Mutations in a minibinder against an ATP cone domain-containing protein

The binder covers a mostly helical surface of an ATP cone domain-containing protein from Candidatus Methylacidiphilum fumarolicum, where aliphatic side chains and tyrosines lie among a few charged residues. The minibinder has 63 residues and meets this surface with two helices. All structures and binding outcomes here are computed, not measured.

Target sequence: MMDHQQLFFSGFDYGLSNLSIVKRDGRVVPFDIGRIYAAVEKAFRAERKKSAGDNLSKEDLLAIEEITNRVAIKSAALANRGERLEVERIQDLVELTLMELGHHTVAKRYILYRAERGKARTIQNREGASIHMIDRRGNTVPLDLAWIHRMLMEACRGLEDRCLWRDLAEETVRGLYDNIKEEEILQAMILTARTWVEKEPAYTYVAARLMLSKIYQEALLIVPSIHETAAYHRAYFPIMCNTG

Starting binder: EESLSEELIEEALEEFIEEQIKFFKYIIKRVKDPELKEFLERILRRLERILRRLRRRRRRRRR

In silico complex, binder last:
């Protein structure tokens, strides 16, 4: 059965934007498919001996997407049965899915990454959880890392072999501060991508896509929510990441 | 000088905006709901203004 639920990378964030996960420290945060993707990608890079700036093959990128989507589907199924989504369970699903699809050496790398990511996630989550942003309506809300990931994944759509949305997200987040405005976060994304054009020209299109998104947000004076703006854009306008 | 990357990004943005303007004009002709039509026209007017600004900046760079 094809993923008619229009899960991740199909242009809409159906069903998973309402899911929460329980972290090891007990905090409840939104489900973030981008973190799953990043963790699987790092395991593939470790197995392929490729640095964060190197390109992965199309076959590996498709595998990463398939694994990520299957984990997301399994996670949603667990939540539908009333089971609590805990980080350890999601990590177990990633390992299981890697084994099921025959990626055994990558699975070994994932176990190593899981240990390192657990340490890094504890540090990042504490910092991220303490930062608030000001949304377009003027409300102070927790920093929406899931939104940052989705924006950058979409800006890199079709360019994933050359443009590394996860690295953009990490660099963007490094520059954020408490009570930063949503517009300023988007500007930070644009500036980060712009910095990387000299080494990889495809970031020209990433930055331009983000600038176009900023233009749409400024034109929408009714201040729709971040998720409503993205869904509205895709429903009424062609996906700008795939138009050429 | 302005960086080469800024110039390249603005050229890509100009191309994207031109395509978006074509798409908005196409949709606006076919939309029946007056509230939706007015909303789309507001976006189109802003895109057209930005396109004119980008074209002026490109011309100044050639001087």
């Amino acid at each position: 059965m094809m993923d008619h639920q229009q899960l991740f990378f199909s242009g809409f964030d159906y069903g998973l934007s309402n899911l929460s996960i329980v972290k090891r420290d007990g905090r409840v945060v939104p489900f973030d498919i981008g973190r799953i993707y990043a963790a699987v990608e790092k395991a593939f890079r470790a197995e392929r001996k490729k640095s964060a700036g190197d390109n992965l093959s199309k076959e590996d990128l498709l595998a990463i997407e398939e694994i990520t989507n299957r984990v997301a589907i399994k996670s949603a199924a667990l939540a539908n049965r009333g089971e609590r989504l805990e980080v350890e369970r999601i990590q177990d699903l990633v390992e299981l899915t890697l084994m099921e699809l025959g990626h055994h050496t990558v699975a070994k790398r994932y176990i190593l990454y899981r240990a390192e990511r657990g340490k890094a996630r504890t540090i990042q989550n504490r910092e991220g959880a303490s930062i608030h942003m000001i949304d377009r309506r003027g409300n102070t809300v927790p920093l929406d890392l899931a939104w940052i990931h989705r924006m950058l994944m979409e800006a890199c759509r079709g360019l994933e072999d050359r443009c590394l949305w996860r690295d953009l997200a990490e660099e963007t987040v490094r520059g954020l501060y408490d009570n930063i405005k949503e517009e300023e976060i988007l500007q930070a994304m644009i500036l980060t991508a712009r910095t990387w054009v000299e080494k990889e020209p495809a970031y020209t299109y990433v930055a331009a896509r983000l600038m176009l998104s900023k233009i749409y947000q400024e034109a929408l004076l009714i201040v729709p929510s971040i998720h409503e703006t993205a869904a509205y854009h895709r429903a009424y306008f062609p996906i700008m990441c795939n138009t050429g | 000088e302005e960086s080469l990357s800024e110039e390249l990004i603005e050229e890509a943005l100009e191309e994207f905006i031109e395509e978006q303007i074509k798409f908005f004009k196409y949709i606006i002709k076919r939309v029946k709901d007056p509230e939706l039509k007015e909303f789309l026209e507001r976006i189109l007017r802003r895109l057209e203004r930005i396109l004119r600004r980008l074209r002026r900046r490109r011309r100044r760079r050639r001087r």

Below, residues numbered up to 63 are the binder's, and higher numbers are the target's. Each variant is made from the current lead, initially the starting binder.

Variant 1. Per the model, F16Y with R46I probably leaves recognition of the target intact. On helix 1, Tyr16 keeps the phenylalanine's contacts with target Tyr205, Ala208 and Arg209 and adds a hydrogen bond to Arg209. On helix 2, Ile46 stays against Ala219 but gives up the salt bridge to Glu218. The gain and loss may offset each other, and neither mutation is kept.

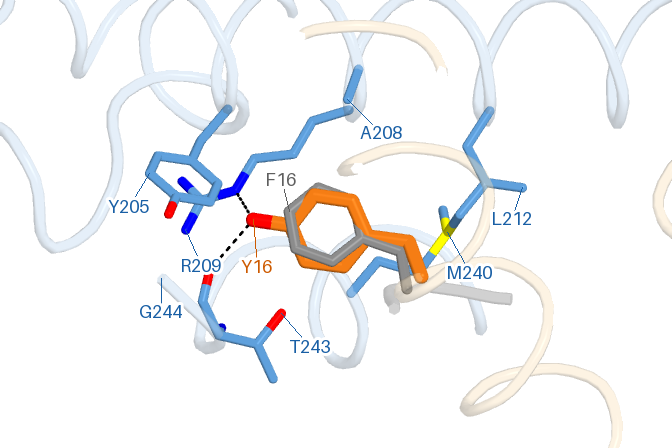
F16Y beside target Tyr205, Ala208 and Arg209, with the old side chain gray, the new one orange and target residues blue. In every panel, a dashed line is a polar contact in that particular model; the text counts only contacts that most of the models share.

Variant 2. I21V seems to leave predicted affinity about the same. Neither isoleucine nor the smaller valine makes steady contact with the target from this helix 1 position, which probably explains the tolerance, although Leu13 loses its contact with target Ile215. Ile21 is retained.

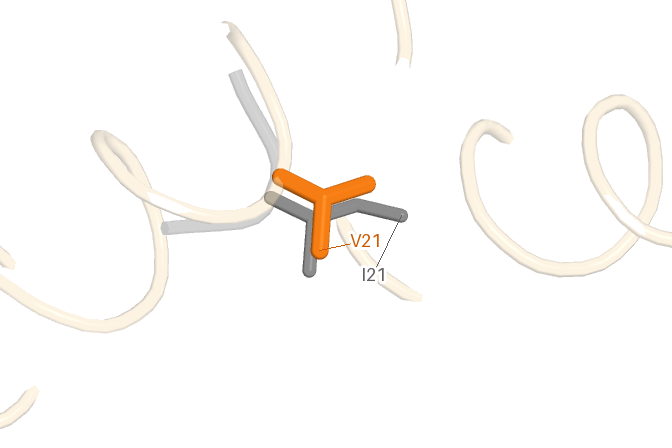
I21V, with no target residue near enough to be drawn.

Variant 3. E6W with I9R registers as a fall in computed affinity. In the current lead, Glu6 forms a salt bridge with target Arg194, while Ile9 nestles among Arg194, Val197, Thr204, Ala207 and Ala208. The variant cannot be placed reliably on the target. Removing the acid and adding a positive charge near Arg194 are both plausible causes, and the pair is discarded.

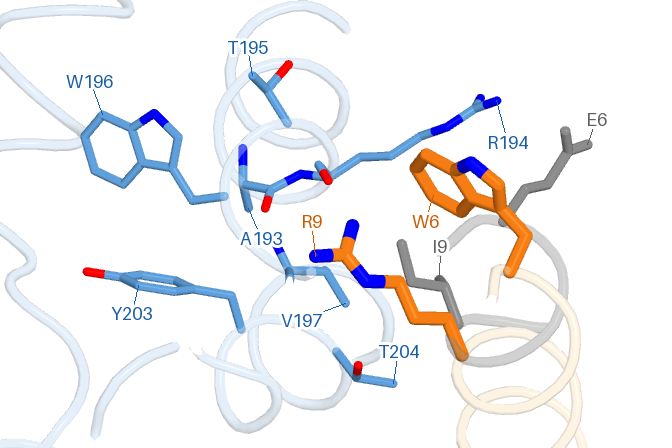
I9R and E6W, laid onto the earlier design's pose, near target Arg194, Val197 and Thr204.

Variant 4. Comparing L13V, F16D and R46L together with the current lead, predicted binding favors the lead. Leu13 ordinarily rests against target Met211, Leu212 and Ile215, but the variant has no dependable modelled position. Valine may be too short for that patch, aspartate cannot supply the nonpolar surface of Phe16, and Leu46 cannot form a salt bridge. Their effects cannot be separated, and none is kept.

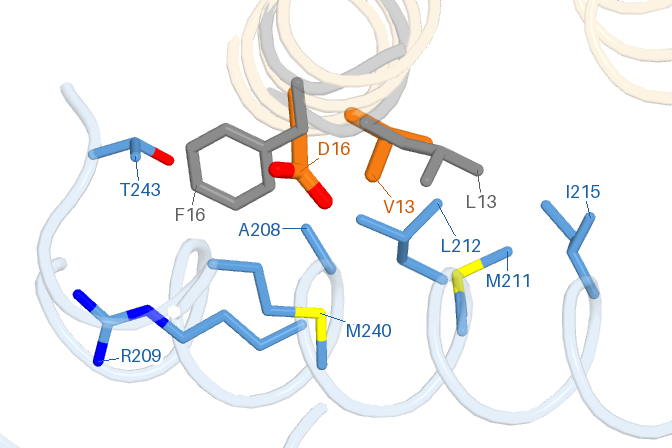
F16D and L13V, laid onto the earlier design's pose, near target Ala208, Arg209, Met211 and Leu212.

Variant 5. According to the model, combining S5H, L13R and F39W probably impairs recognition. Before mutation, Ser5 touches target Val197 and Phe39, on helix 2, touches Leu220; afterwards, the binder's placement is uncertain. A charge in the hydrophobic site of Leu13 is a likely cause, though the bulkier residues at 5 and 39 may contribute. The current lead stands.

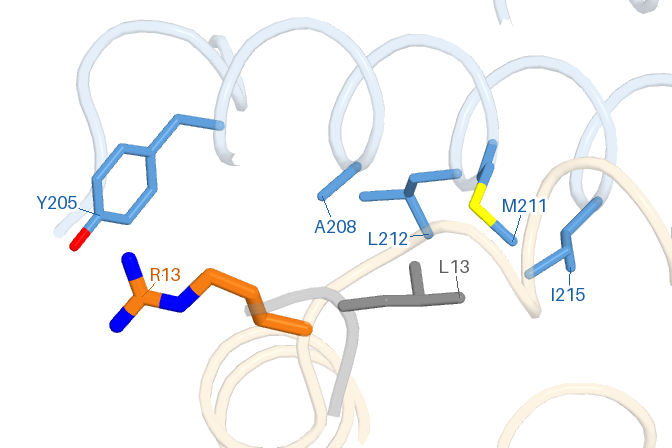
L13R, laid onto the earlier design's pose, near target Met211, Leu212 and Ile215.

Variant 6. R46Y appears to enhance predicted affinity. Arg46 offered a salt bridge to target Glu218 and a contact with Ala219. Tyr46 hydrogen-bonds to Glu218 and lies against Ile215, Glu218, Ala219 and Ile222, while Ile27 gains contact with Tyr236. Tyrosine probably suits this mixed patch because its ring covers nonpolar surface while its hydroxyl offers a polar partner. This variant becomes the current lead.

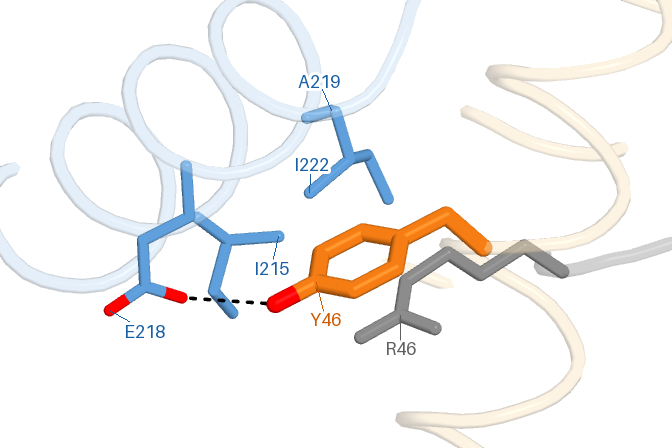
R46Y beside target Ile215, Glu218, Ala219 and Ile222.

Variant 7. For L13D, computed affinity is sharply down. The leucine's fit against target Met211, Leu212 and Ile215 gives way to a complex that cannot be modelled with confidence. This single mutation isolates position 13, where burying a carboxylate probably strips it of water without offering a compensating partner. Leu13 stays.

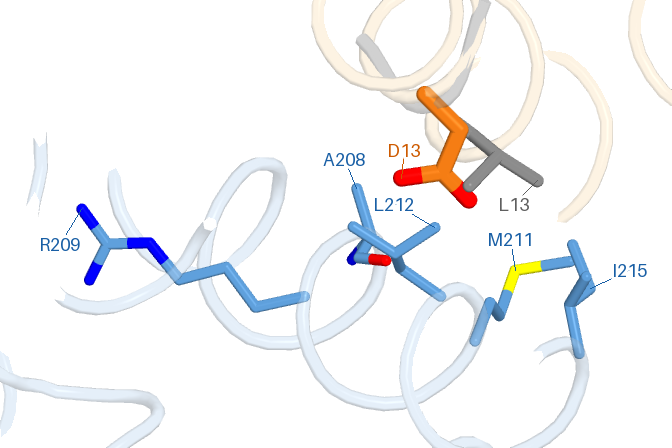
L13D, laid onto the earlier design's pose, near target Met211, Leu212 and Ile215.

Variant 8. With E19M, F39H and L47S set against the current lead, the lead has a large advantage in predicted binding. In the lead, Phe39 reaches target Leu220, Val223 and Ile226, Leu47 meets Tyr216, and Glu19 has no steady partner. The variant's contacts are uncertain, but making two hydrophobic contact residues of helix 2 more polar probably accounts for the loss. All three mutations are dropped.

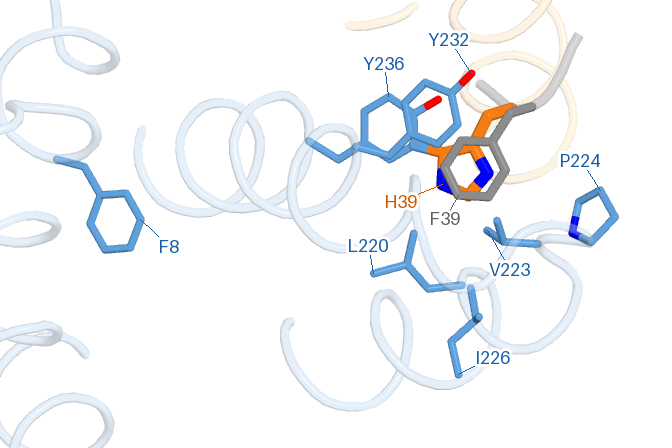
F39H among target Leu220, Val223, Ile226 and Tyr232.

Variant 9. Per the model, F16L with E35D probably enhances recognition. Leu16 keeps target Ala208 and Arg209 but releases Tyr205, and Asp35 lacks the glutamate's contact with Ile226. The binder shifts, and Phe23 and Ile27 lose contact with Tyr236. These losses do not explain the improvement. Both mutations are carried forward.

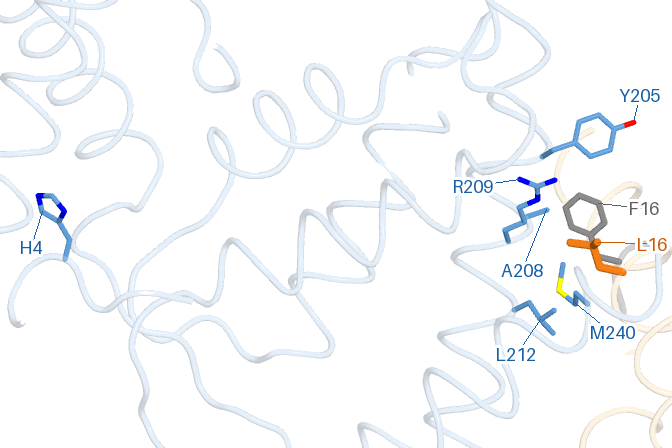
F16L beside target Tyr205, Ala208, Arg209 and Leu212.

Variant 10. Together, L13K, Q20I and I43L seem to diminish predicted affinity greatly. In the current lead, Gln20 touches target Leu212 and hydrogen-bonds to Tyr216, which Ile43 also contacts. No reliable arrangement emerges for the variant. Lysine brings charge to position 13, and an isoleucine side chain cannot make the glutamine's hydrogen bond, so either may contribute. The set is rejected.

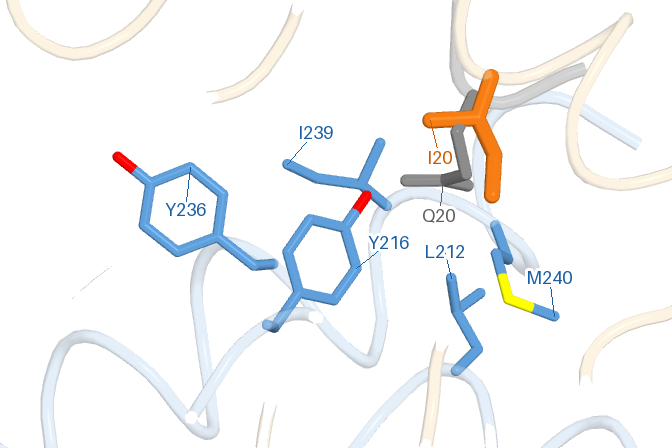
Q20I, laid onto the earlier design's pose, near target Leu212 and Tyr216.

Variant 11. L36V with R42V registers as a rise in computed affinity. Leu36 only grazed target Ile226, whereas Val36 meets Tyr232 as the binder shifts. Val42 keeps the arginine's contact with Val223 and adds Ile222. A nonpolar residue plausibly suits these two aliphatic neighbours better, though either mutation could be responsible. Both enter the current lead.

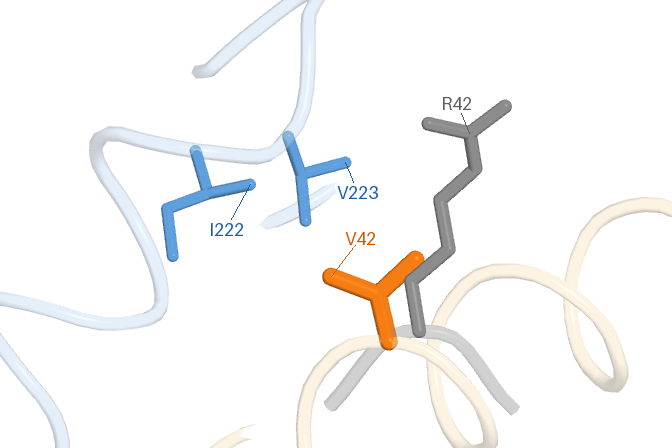
R42V beside target Ile222 and Val223.

Variant 12. Comparing I17L, Y26R and V42F together with the current lead, predicted binding favors the variant. Phe42 extends the valine's coverage of target Ile222 and Val223 to Pro224, while Tyr46 no longer lies against Glu218. Position 17 only brushes Leu212 and Ile215 before and after, and position 26 has no steady contact. The larger ring may help, but its effect is not isolated. All three mutations are kept.

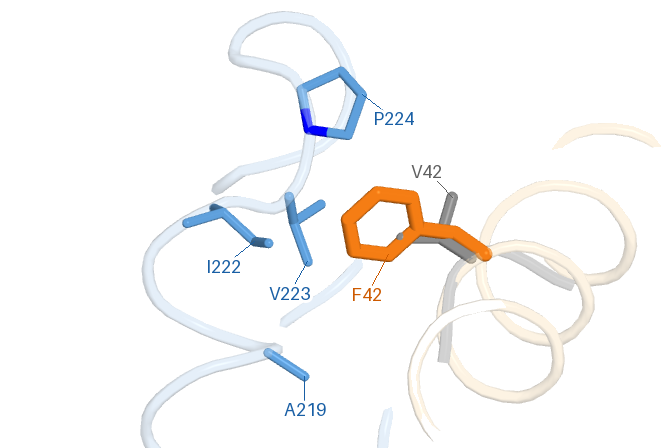
V42F, with the old binder laid onto the new pose, near target Ile222, Val223 and Pro224.

Variant 13. In the model, I9T with I27L probably impairs recognition. Thr9 retains target Arg194, Ala207 and Ala208 but loses Val197 and Thr204; the binder shifts, and Leu8 meets Thr204 instead. Position 27 has no steady contact in either form, so a smaller, more polar residue filling the site of Ile9 less well is the likelier cause. Neither mutation is adopted.

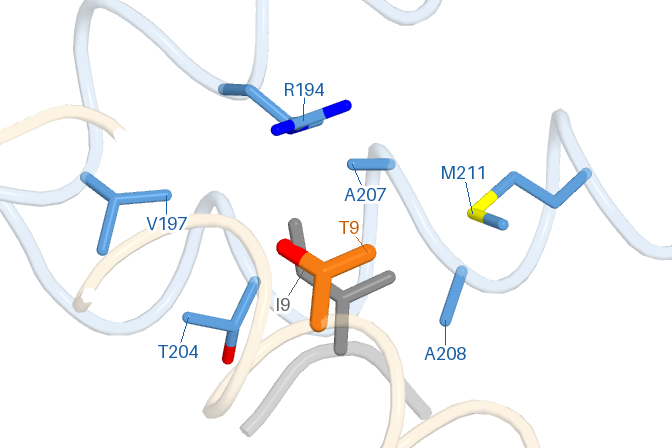
I9T among target Arg194, Val197, Thr204, Ala207 and Ala208.

Variant 14. L8M with F42I seems to leave modelled affinity intact. Leu8 skims target Thr204, and Met8 adds only glancing contacts with Val197 and Pro201. Ile42 touches Ile222, Val223 and Pro224 more lightly than phenylalanine, while Ile43 gains Ala219 and Tyr46 regains Glu218. These gains may compensate, and a ring at 42 appears not to be essential. The current lead is unchanged.

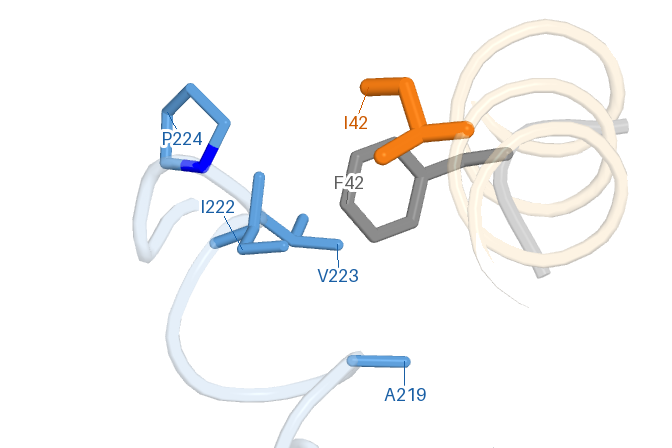
F42I beside target Ala219, Ile222, Val223 and Pro224.

Variant 15. For I9H with E19N, computed affinity is steeply down. Like threonine, His9 keeps target Arg194, Ala207 and Ala208 and loses Val197 and Thr204. In addition, Ser5 leaves Val197, and Glu6 loses its contact and salt bridge with Arg194. Since position 19 has no steady contact, the likely explanation is that the flat, polar imidazole fits poorly and loosens the start of helix 1. Both mutations are discarded.

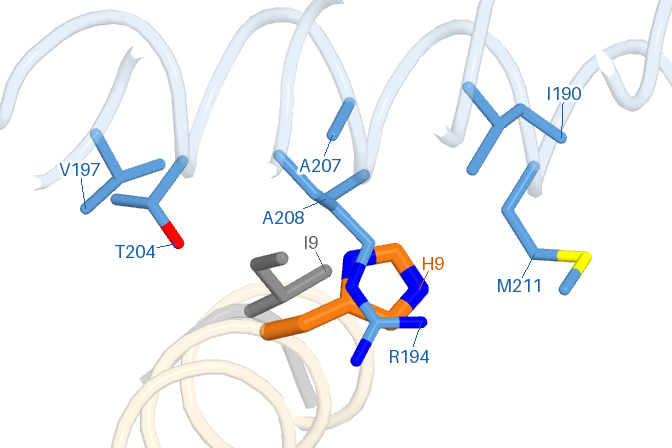
I9H among target Arg194, Val197, Thr204, Ala207 and Ala208.

The best design overall is variant 12, which differs from the start by F16L, I17L, Y26R, E35D, L36V, R42F and R46Y. Its predicted binding is far better than the starting binder's, and its interface is modelled with confidence.

Final binder: EESLSEELIEEALEELLEEQIKFFKRIIKRVKDPDVKEFLEFILRYLERILRRLRRRRRRRRR

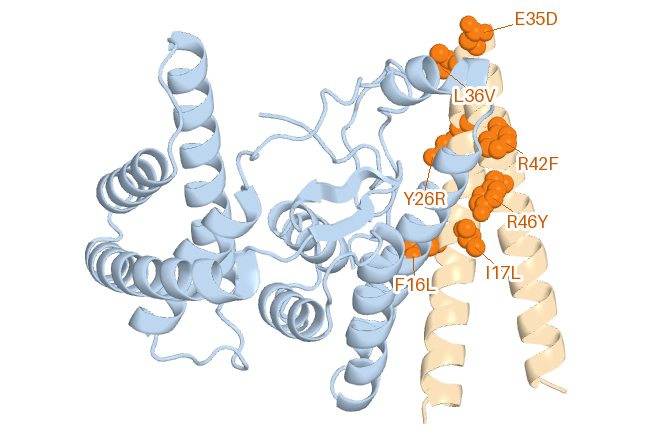
The final complex, with the target pale blue, the binder pale orange and side chains that differ from the start as orange spheres.

On helix 1, the predictions favor aliphatic side chains: Ile9 against target Val197, Thr204, Ala207 and Ala208, and Leu13 against Met211, Leu212 and Ile215. Position 16 accepts leucine or an aromatic ring. Polar links from Glu6 to target Arg194 and from Gln20 to Tyr216 accompany these contacts, though neither is tested alone, and Phe24, Ile43 and Leu47 also gather around Tyr216.

On helix 2, the predictions favor nonpolar coverage of the target from Ile215 to Pro224. Tyr46 has the clearest support, while the case for Phe39, Leu47 and a hydrophobic residue at 42 rests on combined mutations. They disfavor charge at position 13, most clearly aspartate, and also count against variants with polar or charged residues at 9, aspartate at 16, or polar replacements at 39 and 47 together.